Engineer: The surface to cover is mostly beta strand, with adjoining loops, on a cupin type-2 domain-containing protein from Bradyrhizobium. The binder is a helical minibinder.

Target: MNQPQPVKDASPLYEVERRAEHATRPGFRIVELQLSATQKVPWHTHSNISDTFYVLEGQMRLFLQDPKEEVNLRPGEVYAVRPTRPHLVTNAGTTSLTFLVLQGVGEYDFVPLLKS

Starting binder: DEELERIERQFEEGEIPFFRSLRKLARKGDVDELEKRIKTFKRLIKDLRKRAKKAKDDKEKREGLSEIIEDLEEAYDLIKKFRDEKEIKEKRKR

Analyst: Every structure and binding outcome here is computed, not measured. All mutations are in the binder, and each variant is compared with its parent, the best design so far.

Engineer: Keep, cut or indifferent: aspartate in place of Glu33 and glutamate in place of Leu65?

Analyst: Cut; predicted binding worsens. Leu65 rests against the target's Phe28 and Val105, while Glu33 has no stable partner. The variant cannot be placed reliably, perhaps because a charge suits that greasy patch poorly.

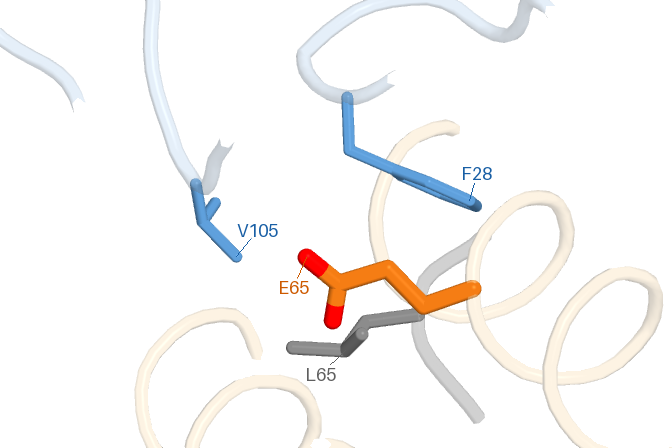
Glutamate in place of Leu65 near the target's Phe28 and Val105, with the old side chain gray, the new orange and target residues blue. Throughout, dashed lines are the polar contacts of just the one model drawn; a bond that most other predictions lack is treated as absent in the text.

Engineer: With tyrosine in place of both Leu22 and Leu44, glutamate in place of Lys36 and serine in place of Glu60, is the binder expected to be less sticky?

Analyst: Yes, it is predicted to be less sticky, and its position becomes uncertain. In the parent, Leu44 meets the target's Leu102 and Glu60 the target's Pro26; the other two only graze the surface. Tyrosine may crowd position 44, but nothing isolates that.

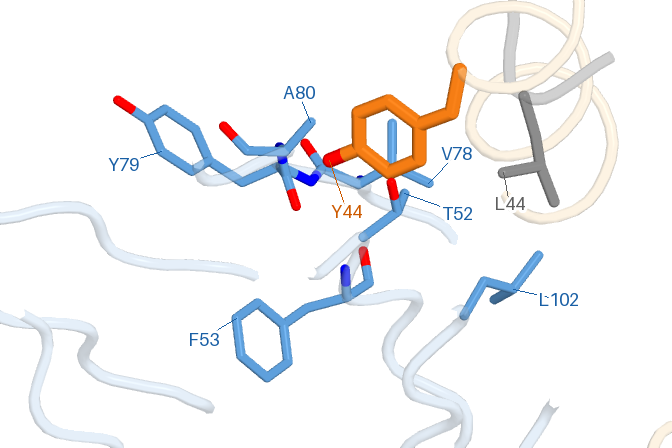
Tyrosine in place of Leu44, overlaid on the parent's pose near the target's Thr52, Val78 and Leu102.

Engineer: Which way does predicted affinity move with tyrosine in place of both Ser21 and Leu22, glutamate in place of Lys61 and valine in place of Ile68?

Analyst: Downward, in the prediction, with no dependable pose. Ser21 hydrogen-bonds to the target's Glu32, Lys61 lies against its Val105 and Gly106, and Ile68 against its Ala23, Arg25, Phe28 and Ile30. Disturbing any of these could be responsible.

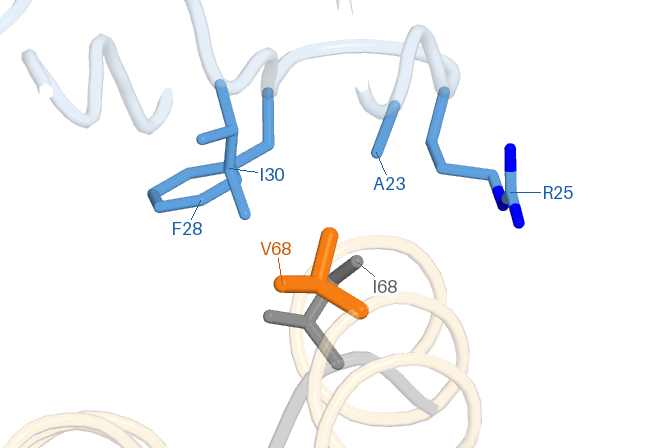
Valine in place of Ile68 beside the target's Ala23, Arg25, Phe28 and Ile30.

Engineer: Would asparagine in place of Phe11 and methionine in place of Lys36 be an upgrade?

Analyst: Yes, a predicted upgrade, and both carry forward. Lys36 only brushes the target's Pro75, whereas methionine settles against it, plausibly because an uncharged chain suits the proline ring. The binder's Thr40 also gains a hydrogen bond to the target's Tyr54. Position 11 has no lasting contact either way, though it may contribute.

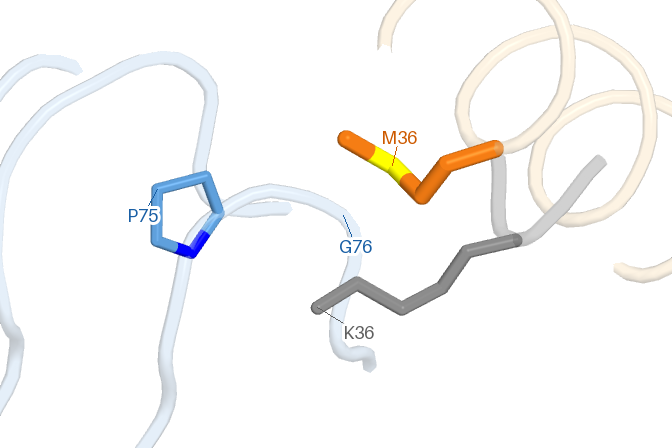
Methionine in place of Lys36 beside the target's Pro75 and Gly76.

Engineer: Take arginine in place of Lys28, leucine in place of Met36, asparagine in place of Phe41 and valine in place of Arg51. Is the variant or the parent predicted to bind more tightly?

Analyst: The parent, by a wide predicted margin; the variant has no trustworthy pose. Valine cannot reproduce Arg51's hydrogen bond to the target's Thr52, and asparagine lacks the ring that Phe41 lays on the target's Tyr54. Lys28's salt bridge to the target's Glu57 and the Met36 contact are also at stake.

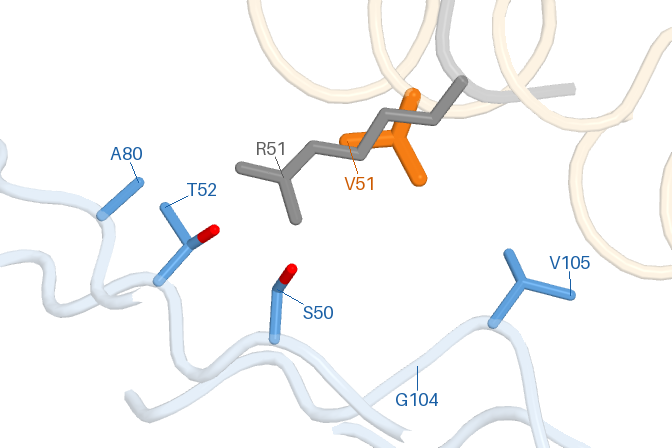
Valine in place of Arg51 near the target's Ser50, Thr52 and Val105.

Engineer: Does complementarity improve with aspartate in place of Ser21, leucine in place of Glu60, tyrosine in place of Glu67 and glutamate in place of Ile68?

Analyst: No, modelled binding worsens sharply, and no clear pose emerges. Tyrosine cannot keep Glu67's salt bridge to the target's Arg25. Aspartate would face the target's Glu32, and glutamate its nonpolar Phe28 and Ile30, both plausible mismatches.

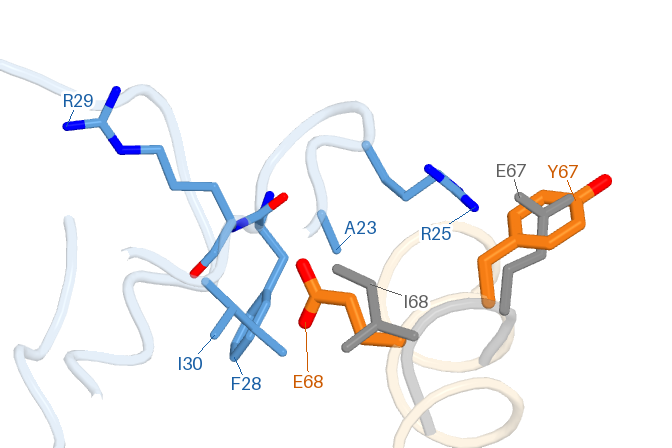
Glutamate in place of Ile68 and tyrosine in place of Glu67, overlaid on the parent's pose near the target's Arg25, Phe28 and Ile30.

Engineer: What is your call on arginine in place of Lys28, tyrosine in place of Phe41, leucine in place of Ala55 and valine in place of Leu65?

Analyst: Indifferent; predicted binding is about flat, so the parent stays. Position 28 loses its salt bridge and position 41 its hold on the target's Tyr54. Leu55 and Val65 preserve contact with the target's Val105 and Phe28 respectively, suggesting that position 65 accepts a smaller nonpolar residue.

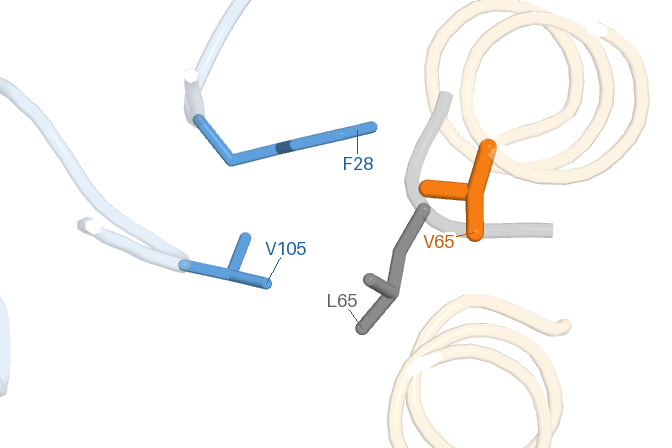
Valine in place of Leu65 near the target's Phe28 and Val105.

Engineer: Is modelled stickiness lost with histidine in place of Phe41, threonine in place of Lys61, aspartate in place of Glu67 and valine in place of Leu72?

Analyst: No, the binder is predicted to be about equally sticky, and the parent stands. His41 and Val72 let go of the target, and Thr61 retains only the target's Val105. Asp67 still pairs with the target's Arg25, and a new salt bridge from the binder's Lys24 to the target's Glu57 may offset the losses.

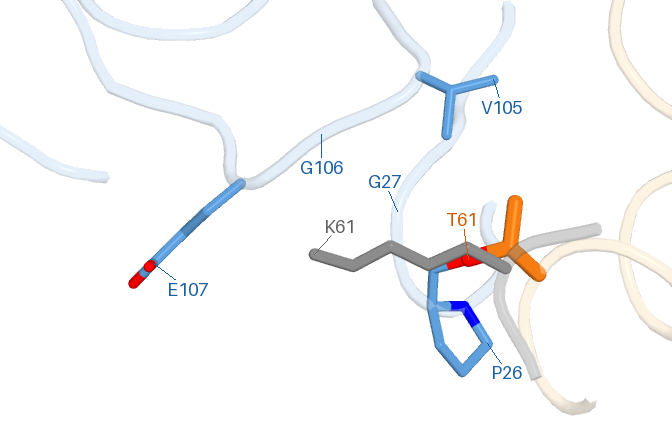
Threonine in place of Lys61 near the target's Gly27, Val105 and Gly106.

Engineer: Predict the shift in affinity with isoleucine in place of Glu15 and valine in place of Thr40.

Analyst: Steeply downward is the expectation, with the placement unresolved. Valine resembles threonine in shape but lacks the hydroxyl for bonding to the target's Tyr54. That may matter in this parent, though Ile15 could be at fault even if Glu15 has no steady contact.

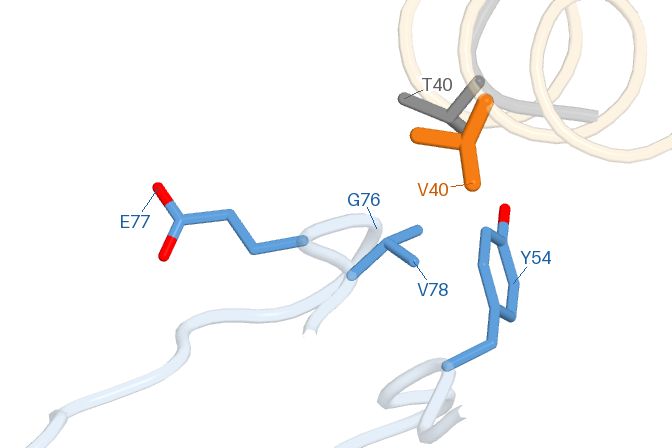
Valine in place of Thr40, overlaid on the parent's pose near the target's Tyr54, Gly76 and Val78.

Engineer: Suppose we have glutamate in place of Phe18 and glycine in place of Glu67. An upgrade?

Analyst: Yes, a computed upgrade, and this becomes the parent. Yet position 18 nearly leaves the target's His22, position 67 gives up its salt bridge, and Thr40 loses its hydrogen bond. The binder's Phe19 now reaches the target's His22 and Ile30, but the contacts do not fully explain the gain.

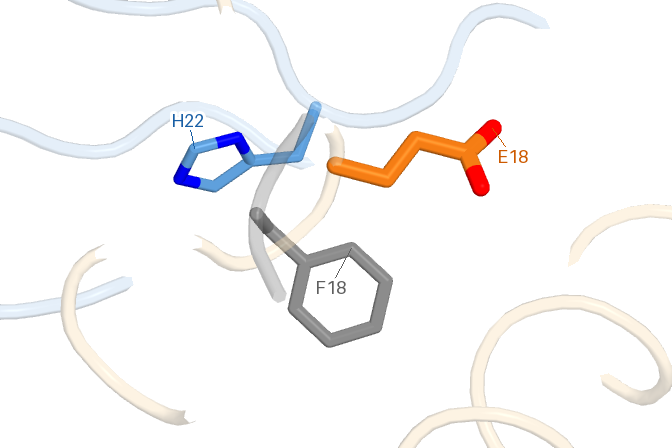
Glutamate in place of Phe18 beside the target's His22.

Engineer: Which is predicted to bind more tightly, the parent or a variant with lysine in place of Pro17, arginine in place of Glu33, tyrosine in place of Lys61 and alanine in place of Leu65?

Analyst: The prediction favors the variant, so all four carry forward. The pose shifts, and Arg33 forms a salt bridge with the target's Glu57. Where lysine touched just the target's Val105, Tyr61 also covers Pro26, Gly27 and Gly106, loop residues that plausibly suit a flat ring. Ala65 still meets the target's Phe28 and may make room, while Lys17 has no stable partner. The credit cannot be divided.

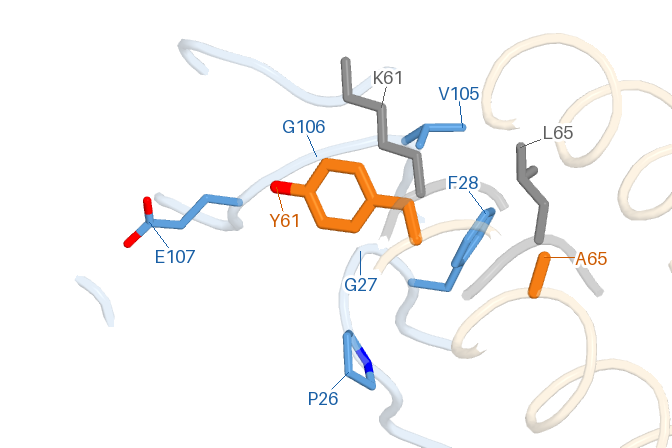
Tyrosine in place of Lys61 and alanine in place of Leu65 near the target's Pro26, Gly27, Phe28, Val105 and Gly106.

Engineer: Do tryptophan in place of Phe41 and glutamate in place of Ser66 improve the fit?

Analyst: No, predicted binding is much worse. Trp41 keeps the target's Leu100 and adds its His22 and Ile30, but the binder's Ile68 slips off the target's Arg29 and Ile30. The binder's Glu18 also nears the target's like-charged Glu32. Position 66 makes no steady contact, so the cause is unclear.

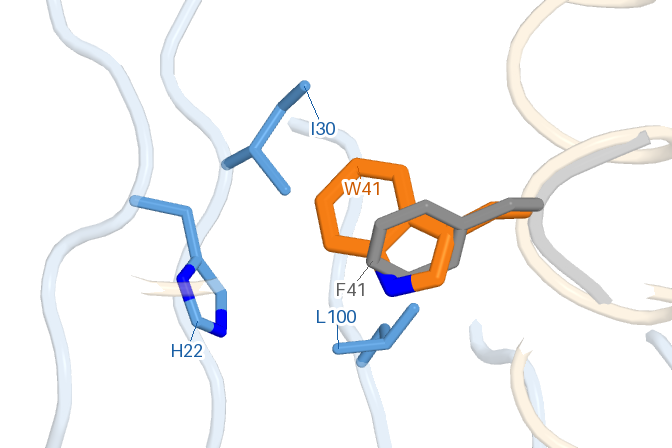
Tryptophan in place of Phe41 near the target's His22, Ile30 and Leu100.

Engineer: Keep or cut methionine in place of Leu22, glycine in place of Arg43, lysine in place of Glu60 and arginine in place of Ile68?

Analyst: Cut; predicted binding falls heavily, leaving no credible pose. Glycine removes the side chain lying on the target's Tyr54 and Val78, and may loosen the helix. Arg68 would bring positive charge beside the target's Arg25 and Arg29. Either could outweigh the other changes.

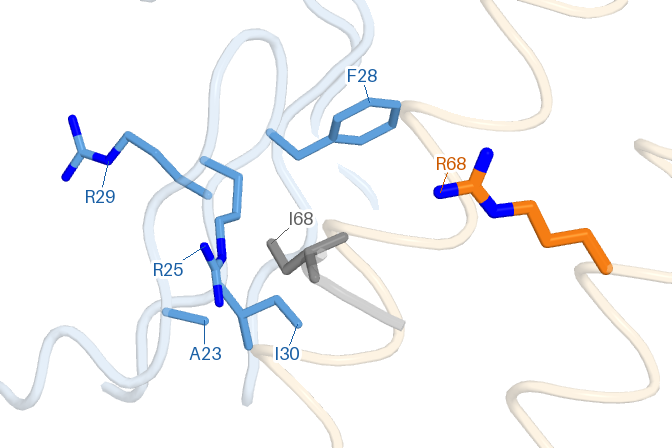
Arginine in place of Ile68, overlaid on the parent's pose near the target's Arg25, Phe28, Arg29 and Ile30.

Engineer: Is the binder expected to get less sticky with glutamine in place of Arg37, tyrosine in place of Phe41, valine in place of Ala55 and lysine in place of Asp71?

Analyst: Yes, far less sticky in the model. Gln37 loses the salt bridge to the target's Glu32, Lys71 loses the one to its Arg25, and Tyr41 leaves its Leu100. Val55 sits closer against the target's Val105, apparently too little compensation. An earlier variant tolerates Tyr41, so I suspect the broken charge pairs.

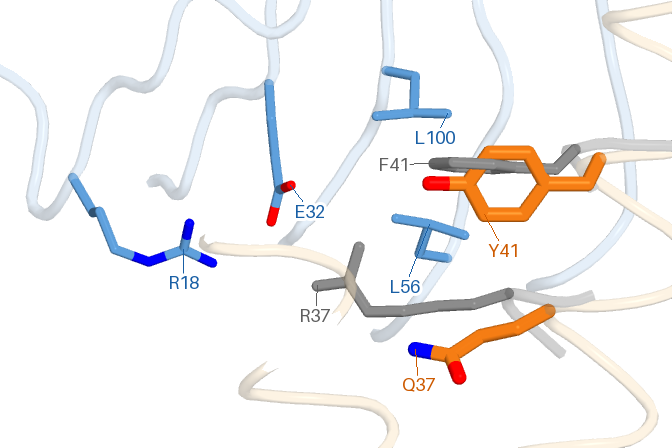
Glutamine in place of Arg37 and tyrosine in place of Phe41 near the target's Arg18, Glu32, Leu56 and Leu100.

Engineer: Where does computed affinity go with tyrosine in place of Gly67 and asparagine in place of Ile68?

Analyst: It is predicted to drop a long way. Tyr67 leans on the target's Arg25, and Asn68 hydrogen-bonds to that arginine and the target's Phe28 backbone. But isoleucine's broad packing shrinks, the pose shifts, and the binder's Arg33 loses its salt bridge. Polar bonds seem a poor substitute here.

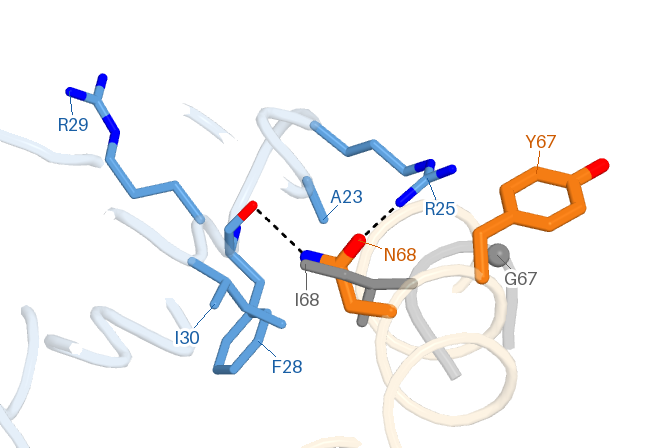
Asparagine in place of Ile68 and tyrosine in place of Gly67 near the target's Arg25, Phe28 and Ile30.

Engineer: Would valine in place of Thr40 and tryptophan in place of Phe41 be an upgrade?

Analyst: No, the prediction is more of a wash, and the parent remains. Val40 touches the target's Tyr54 and Leu56 as threonine does, and this parent has no hydrogen bond there to lose. Trp41 adds the target's His22. Both appear in earlier, much poorer variants, so their effects probably depend on accompanying mutations or the pose.

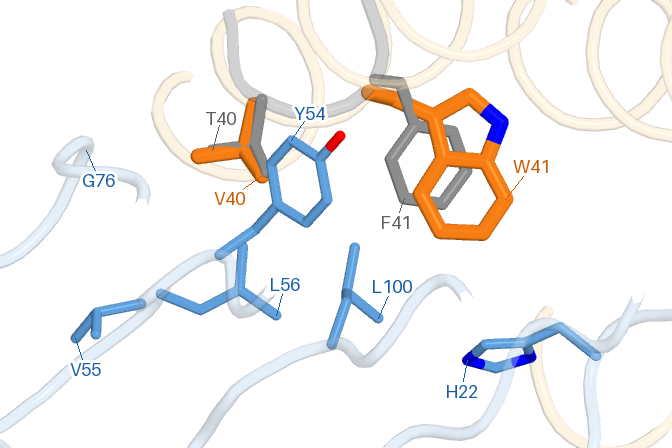
Valine in place of Thr40 and tryptophan in place of Phe41 near the target's His22, Tyr54, Leu56 and Leu100.

Engineer: Which design is best overall?

Analyst: That same parent, predicted to bind far better than the start, with a confidently modelled interface. It carries Asn11, Lys17, Glu18, Arg33, Met36, Tyr61, Ala65 and Gly67.

Final binder: DEELERIERQNEEGEIKEFRSLRKLARKGDVDRLEMRIKTFKRLIKDLRKRAKKAKDDKEYREGASGIIEDLEEAYDLIKKFRDEKEIKEKRKR

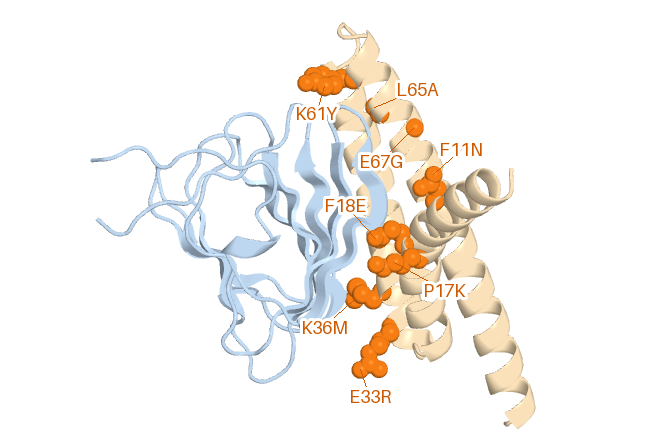
The final complex, with the target pale blue, the binder pale orange and side chains that differ from the start as orange spheres.

Engineer: What does this target want from a binder?

Analyst: The predictions favor a nonpolar center with matched charges around it. On the binder's second helix, Met36, Thr40, Phe41, Leu44 and Leu48 cover the target's Pro75, Leu56, Tyr54, Leu100 and Leu102. On the third, they favor branched, nonpolar Ile68 over the target's Phe28 and Ile30, with aromatic Tyr61 against the loops and a small nonpolar residue at 65.

The binder's Arg33, Arg37 and Asp71 pair with the target's Glu57, Glu32 and Arg25 respectively, and the binder's Arg51 hydrogen-bonds to the target's Thr52. The predictions argue against breaking those pairs, putting glutamate at 65 or replacing Ile68, though every such change comes bundled with others. Extra contact from a larger side chain does not by itself bring better predicted binding.